The target is an HPt (histidine phosphotransfer) domain-containing protein from Planctomycetota, and the sequence used here may cover just one of its domains. The site is almost entirely helical, with hydrophobic and small residues lying among charged and polar ones.

Target sequence: MNAKSDMSKLSSEQRQRFASAIERVGDDEDILIVLAEMASEDAPVLMKKLEGEISNGFFDAAAQTAHALKGLLSTFETGEPVEGLQSLIDSARQGDEKETTQLFNSLKPELLNLVDLVSQLP

The binder is a nanobody (VHH) whose starting version cannot be placed on the target with any confidence.

Starting sequence: DVQLVESGGGLVQAGGSLRLSCAASGFTFFTLRSYWGRQAPGKGREWVSDIEWLTGETYYASSVKGRFTISRDNAKNTLYLQMNNLKPEDTALYYCVKMVLTRSRGLLDVWGQGTQVTVSS

A model of the two together, with the target as the first chain:
């Protein structure tokens, strides 16, 4: 029997989905679970803040908030949709209102889905 | 509380090099991302470079790309900025910022006081 699997707090599906994230924290699932708890509380707040900053045209602030959101979620996912936040950051730093808004709208559903998956970690 | 202390600033001639350090101390926290910013007297803050702590991915402002290198040492909980081929326009107060997760306050940015870099022509 795999003793490590028997002591896991994550389901087999969760371990598979977050395998790379588990490796990044040194195979310490307890660290990932703590980070997931914090992220599930903070990511929705950052998402709402980012949306407001884009809507109000505060693009320097939006770049900072998107940067924070990317850093937080990069713990769990380095590909899409998190990778797409870099394009949003770059666009916001250029002050490109139209592109920044379009990027956010396209990323939002995928980001919310990722946050939901993270929030389901025990 | 988490505290950040920058060091390594000073006066250097154009074309020279400096290495800045940002040491973190305080209670237990988990670092997500760190970055360097700078502010010349009477001017706004400018983002310089950042690093995603876990992945090691790095990013640079166009004005410093190819000349500056950000890095970190996880064991020492320290952020570095290697600055090569320095120019007078790089003169500024350089400060580090750490984005951290703490149990008591959640996600927050911690700011250092800064270290002065002066590049003479």
């Amino acid at each position: 029997m795999n003793a490590k699997s028997d002591m896991s707090k994550l389901s087999s599906e969760q371990r598979q989905r977050f395998a790379s994230a588990i490796e990044r924290v040194g195979d310490d699932e307890d660290i990932l679970i703590v980070l997931a708890e914090m992220a599930s509380e903070d990511a929705p707040v950052l998402m709402k803040k980012l949306e407001g900053e884009i809507s109000n045209g505060f693009f320097d602030a939006a770049a900072q908030t998107a940067h924070a959101l990317k850093g937080l979620l990069s713990t769990f996912e380095t590909g899409e949709p998190v990778e797409g936040l870099q394009s949003l950051i770059d666009s916001a730093r250029q002050g490109d209102e139209k592109e920044t808004t379009q990027l956010f709208n396209s990323l939002k559903p995928e980001l919310l889905n990722l946050v939901d998956l993270v929030s389901q970690l025990p | 509380d988490v505290q950040l202390v920058e060091s390594g600033g000073g006066l250097v001639q154009a074309g020279g090099s400096l290495r800045l350090s940002c040491a973190a101390s305080g209670f237990t926290f988990f670092t997500l991302r760190s970055y360097w910013g700078r502010q010349a007297p009477g001017k706004g803050r400018e983002w310089v470079s950042d690093i995603e702590w876990l992945t090691g991915e790095t990013y640079y402002a166009s004005s410093v790309k190819g000349r500056f290198t950000i890095s970190r040492d996880n064991a020492k909980n320290t952020l570095y900025l290697q600055m090569n081929n320095l120019k007078p326009e790089d003169t500024a107060l350089y400060y580090c910022v750490k984005m951290v997760l703490t149990r008591s306050r959640g996600l927050l940015d911690v700011w250092g006081q800064g270290t002065q870099v002066t590049v003479s022509s």

Nothing here is measured in the lab: both the structures and the outcomes are computed predictions. Residues are numbered sequentially along each chain, not by an antibody scheme. Each candidate is made from the best design so far and compared with it.

## Candidate 1: R33M and L107V

With R33M in CDR1 and L107V in CDR3, the nanobody comes out far ahead in the prediction. It now has a credible pose, in which M33 rests against the target's H67 and V107 against its A68 and L72. An uncharged, flexible methionine plausibly suits the histidine ring better than arginine does, and compact valine may fit the hydrophobic patch better than leucine. Neither mutation can be credited alone, and both are carried forward.

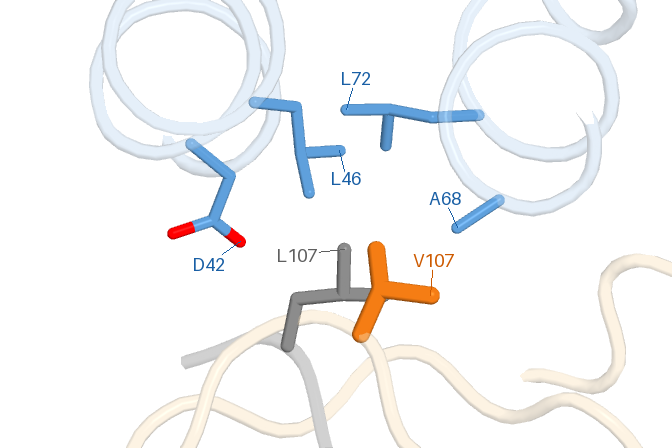
L107V with target residues D42, L46, A68 and L72, showing the old side chain in gray, the new one in orange and the target's residues in blue. Here and below, any dashes link polar atoms that lie close in one sampled model; the text follows the consensus of the predictions, so the two can differ.

## Candidate 2: Y35F and Y59F

The pairing of Y35F in CDR1 with Y59F in CDR2 is disfavored by the calculation. Each mutation removes a hydroxyl group. Y35 lies against the target's H67, whereas F35 only grazes its Q64. F59 still meets the target's Q86 but lacks the tyrosine's hydrogen bond to K70, and the binder's V107 loses contact with A68. Either hydroxyl could matter, and both tyrosines stay.

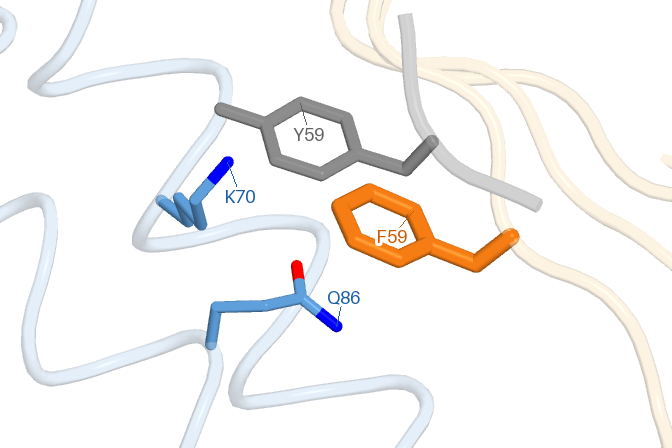
Y59F beside the target's K70 and Q86.

## Candidate 3: L32Y and Y35V

Two CDR1 mutations, L32Y and Y35V, together underperform by a wide margin in silico, leaving no reliable pose. In the best design so far, L32 sits on the target's G71 and L72, and Y35 on its H67. Tyrosine may be too bulky for so close an approach to the helix, while valine may be too short to reach the histidine. Neither is kept.

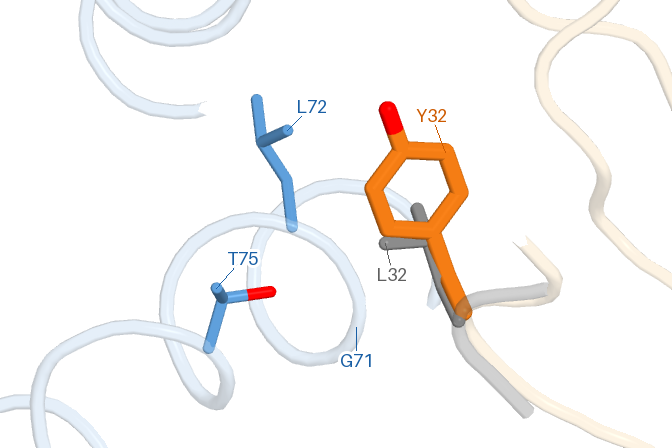
L32Y laid onto the earlier design's pose, with the target's G71, L72 and T75.

## Candidate 4: S34E

Predicted affinity is higher with S34E in CDR1. Neither serine nor glutamate makes a lasting contact with the target, so the contacts do not explain the gain. An indirect effect on the binder's neighboring M33 and Y35 is possible. E34 joins the best design so far.

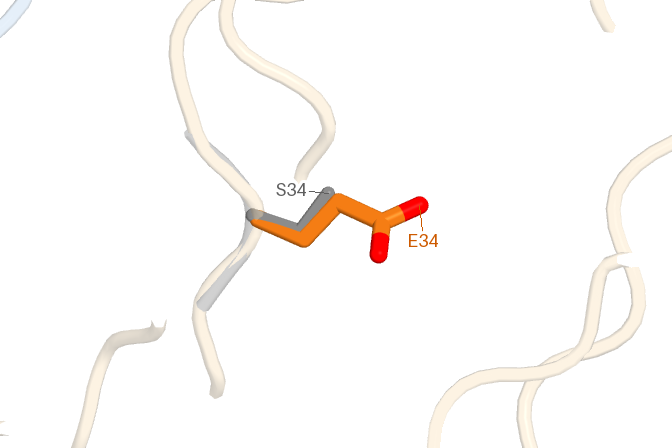
S34E, with no target residue near enough to be drawn.

## Candidate 5: F29I and L101I

Combining F29I in CDR1 with L101I in CDR3 is expected to reduce affinity sharply, and the complex can no longer be modelled with confidence. F29 has no consistent target partner beforehand, but L101 nestles against the target's M38 and L72. Isoleucine branches closer to the backbone and may spoil that fit, although a role for F29 in shaping its loop cannot be excluded. Both mutations are dropped.

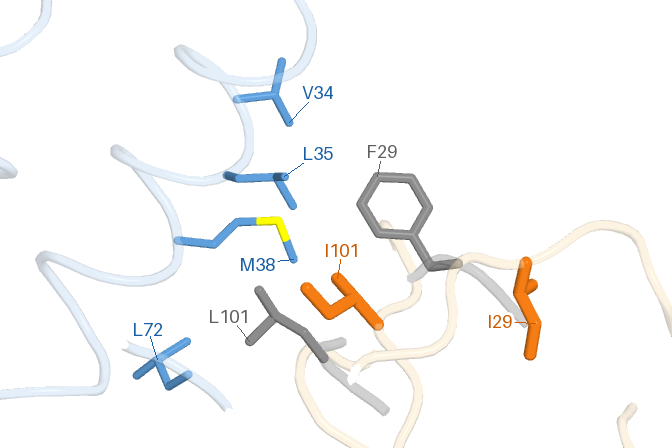
L101I and F29I overlaid on the earlier design's pose, with the target's V34, L35, M38 and L72.

## Candidate 6: L32D and L101I

L32D in CDR1, together with L101I in CDR3, comes out far behind in the prediction and gives no dependable pose. The two leucines share the target's L72, with L32 also covering G71 and L101 covering M38. Burying a charged aspartate on this nonpolar surface is probably costly, though the pairing does not separate its effect from that of isoleucine. Both leucines remain.

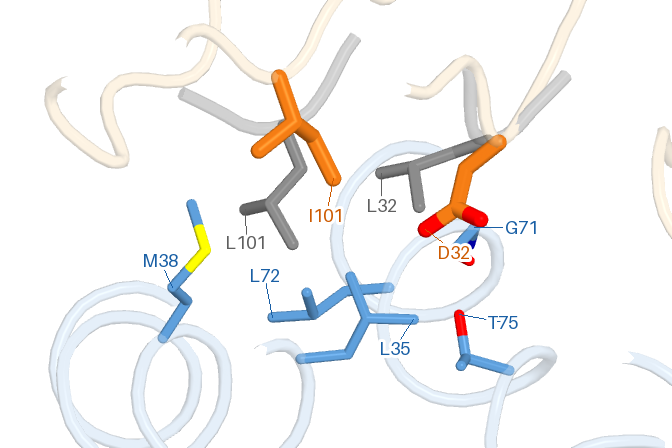
L32D and L101I placed on the earlier design's pose, with the target's L35, M38, G71, L72 and T75.

## Candidate 7: T102S

T102S in CDR3 leaves predicted affinity essentially unchanged. Threonine and serine both just brush the target's M38, which suggests that the extra methyl group contributes little. The best design so far keeps T102.

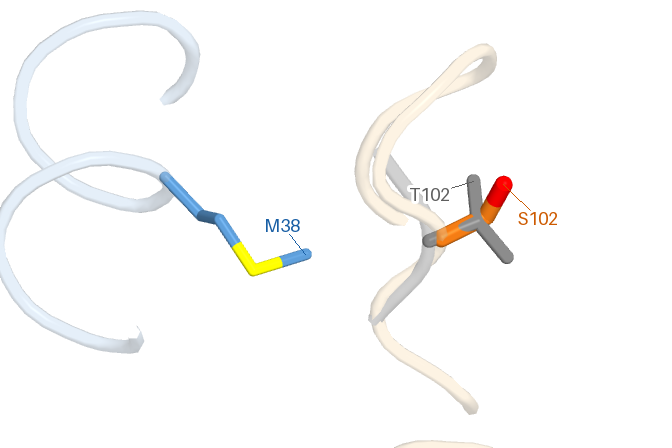
T102S next to the target's M38.

## Candidate 8: F29L and G106R

F29L in CDR1 plus G106R in CDR3 is strongly disfavored by the calculation. L29 gains a faint contact with the target's I31, where F29 has no steady partner. G106 skims the target's D42, but R106 forms no lasting contact despite its complementary charge.

The whole pose also shifts. The binder's F30 moves onto the target's R24, V25 and T75, while its L32 leaves G71 and L72 and its L54 leaves T75. The new packing apparently fails to make up for the old. Either mutation could drive the shift, and neither is kept.

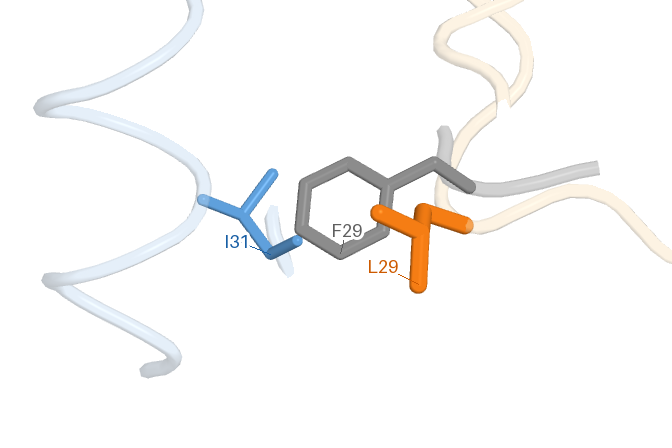
F29L near the target's I31, with the old binder laid onto the new pose.

## Candidate 9: V107G

Predicted affinity is much lower with V107G in CDR3, and the binder's placement becomes uncertain. V107 contacts the target's L72 and makes a backbone hydrogen bond to its D42. Glycine could in principle keep that bond, but it has no side chain to pack and probably loosens the loop. V107 stays.

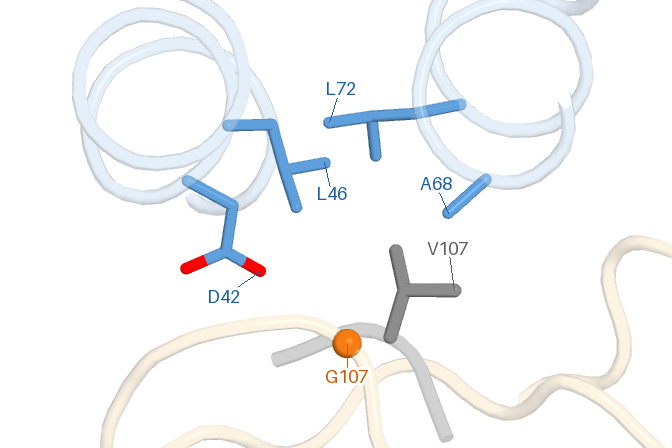
V107G with the target's D42, L46, A68 and L72.

## Candidate 10: E57K

The charge reversal E57K in CDR2 outperforms the best design so far in silico. E57 has no stable target contact, whereas K57 hydrogen-bonds to the backbone of T78, in a target loop. The target's acidic E83 is also close, so the gain may come from removing a repelling negative charge, and need not depend on the new bond. K57 is carried forward.

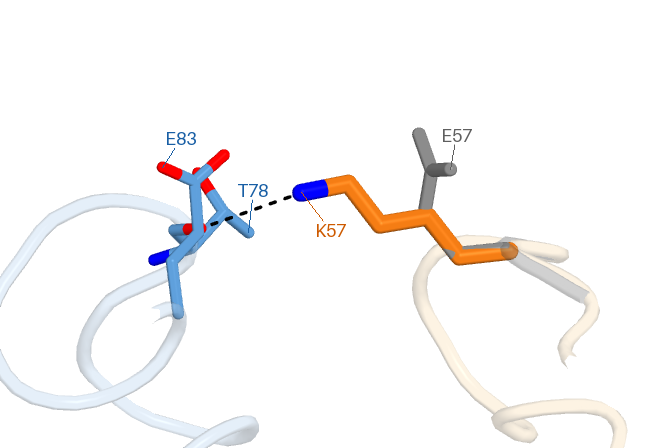
E57K alongside the target's T78 and E83.

## Candidate 11: G106D

With G106D in CDR3, the design falls far behind in the prediction and has no trustworthy pose. G106 lies lightly against the target's D42, so aspartate would bring two negative charges together. Arginine here also belongs to a much poorer candidate, albeit with a second mutation, so glycine's small size or backbone freedom may matter as well. G106 is retained.

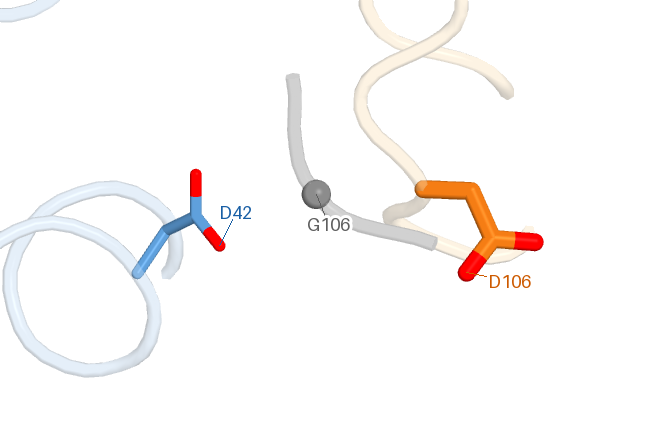
G106D superimposed on the earlier design's pose, near the target's D42.

## Candidate 12: D50T

D50T in CDR2 is expected to reduce affinity greatly. D50 both presses against the target's H67 and hydrogen-bonds to it, while T50 hardly reaches it. Elsewhere, the binder's Y59 trades packing against K70 for a hydrogen bond to it, and its V107 comes away from A68. The carboxylate seems to be a partner for the histidine that a short hydroxyl side chain cannot replace, and D50 stays.

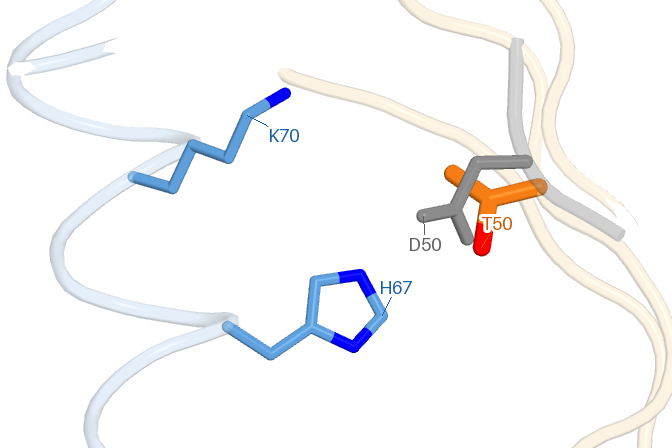
D50T with the target's H67 and K70.

## Candidate 13: M33Q

The calculation heavily disfavors M33Q in CDR1. Glutamine replaces methionine's packing against the target's H67 with a hydrogen bond and adds contact with its G71, while the binder's Y59 stops leaning on K70. A new hydrogen bond is no guarantee of improvement, because a polar group must shed water to make it. This position appears to prefer a nonpolar side chain, and M33 is kept.

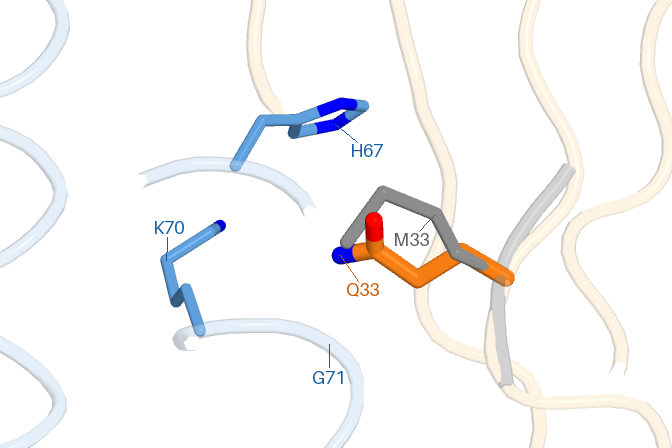
M33Q among the target's H67, K70 and G71.

## Candidate 14: L32D

On its own, L32D in CDR1 underperforms severely in silico. The leucine's contact with the target's G71 and L72 gives way to a complex with no convincing arrangement. This mutation is therefore enough to produce a loss like that of candidate 6, although that does not clear L101I. The patch seems to need a hydrophobic partner, and L32 remains.

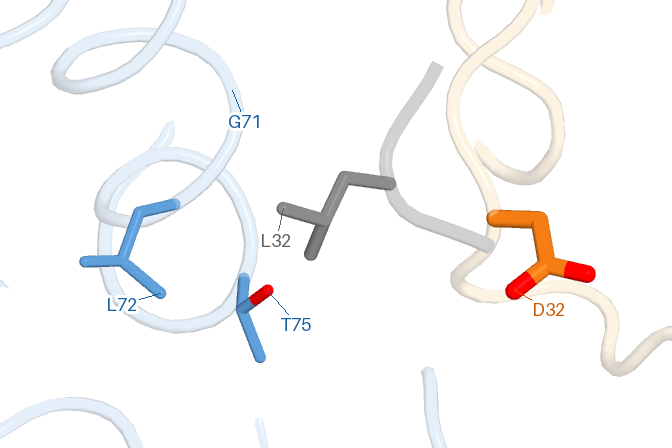
L32D set onto the earlier design's pose, with the target's G71, L72 and T75.

## Candidate 15: K57L

K57L in CDR2 comes out about level in the prediction. Leucine loses the hydrogen bond to the target's T78 backbone and finds no steady partner, while the binder's T55 gains contact with T78. That contact may compensate, or the benefit of E57K may lie mainly in removing glutamate. The best design so far keeps K57.

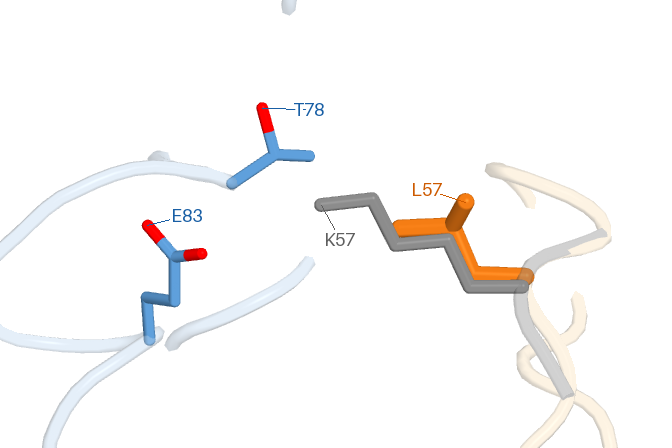
K57L near the target's T78 and E83.

## Candidate 16: V107M

Predicted affinity drops steeply with V107M in CDR3. Methionine keeps valine's contacts with the target's A68 and L72, reaches L46 and makes a backbone hydrogen bond to D42. The binder's F29 also picks up the target's V34 and M38. These richer contacts do not explain the loss, though the longer side chain might crowd the site. V107 is retained.

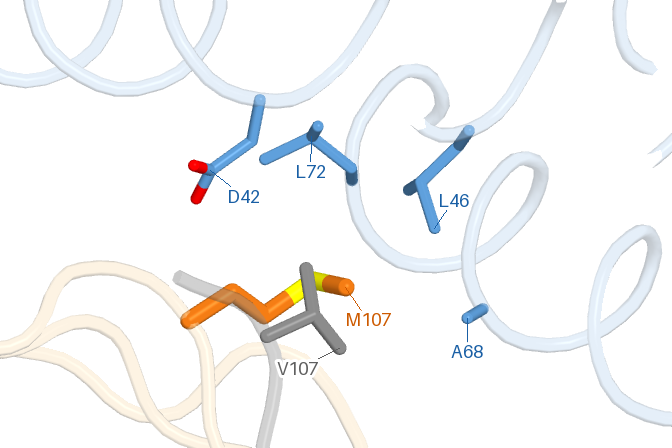
V107M surrounded by the target's D42, L46, A68 and L72.

## Candidate 17: T55S

T55S in CDR2 is favored by the calculation. T55 rests on the target's R24, whereas the smaller serine only brushes R24 and T78. Contacts appear elsewhere, as the binder's M33, W47 and E52 meet the target's K70, Q86 and S74, respectively. Removing a methyl group may let the rest of the binding surface settle closer. S55 is kept.

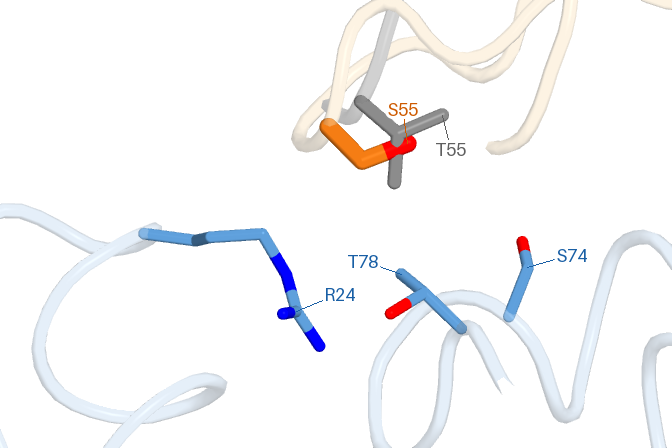
T55S with the target's R24, S74 and T78.

## The resulting design

Candidate 17 is the best design overall. It carries R33M, S34E, T55S, E57K and L107V, comes out far ahead of the starting nanobody in the prediction, and has a confidently modelled interface.

Final sequence: DVQLVESGGGLVQAGGSLRLSCAASGFTFFTLMEYWGRQAPGKGREWVSDIEWLSGKTYYASSVKGRFTISRDNAKNTLYLQMNNLKPEDTALYYCVKMVLTRSRGVLDVWGQGTQVTVSS

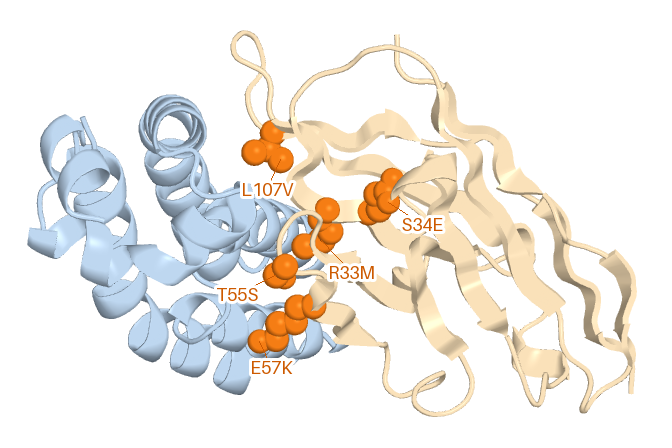
The whole final complex, with the target in pale blue, the binder in pale orange and the side chains that differ from the start as orange spheres.

## What the target wants from a binder

The predictions favor closely fitted hydrophobic side chains over the target's A68, G71 and L72. The binder's L32, L101 and V107 converge on L72, and its M99, which is never varied, spans H67, A68 and G71. Size matters at position 107, where valine far outperforms both glycine and methionine in silico. Leucine is the preferred residue at 32 and 101, though 101 is only tested alongside other mutations.

Around the target's H67, the favored arrangement is a nonpolar M33, an aromatic Y35 and a hydrogen-bonding D50. In the final model, D50 also forms a salt bridge with the target's K70, and the binder's Y59 lies against K70 and Q86.

The edges seem more tolerant. The calculation prefers a small serine at binder position 55, accepts lysine or leucine at 57, and accepts threonine or serine at 102. It also favors glutamate at 34, without a contact to explain why. The binder's K57 and R103 form modelled salt bridges with the target's E83 and E37, although the first appears dispensable.

The predictions argue against acidic residues at binder positions 32, 57 and 106, glutamine at 33, threonine at 50, and removing the hydroxyls of Y35 and Y59 together. Overall, they favor side chains whose size and polarity match the local surface over those that simply add contacts.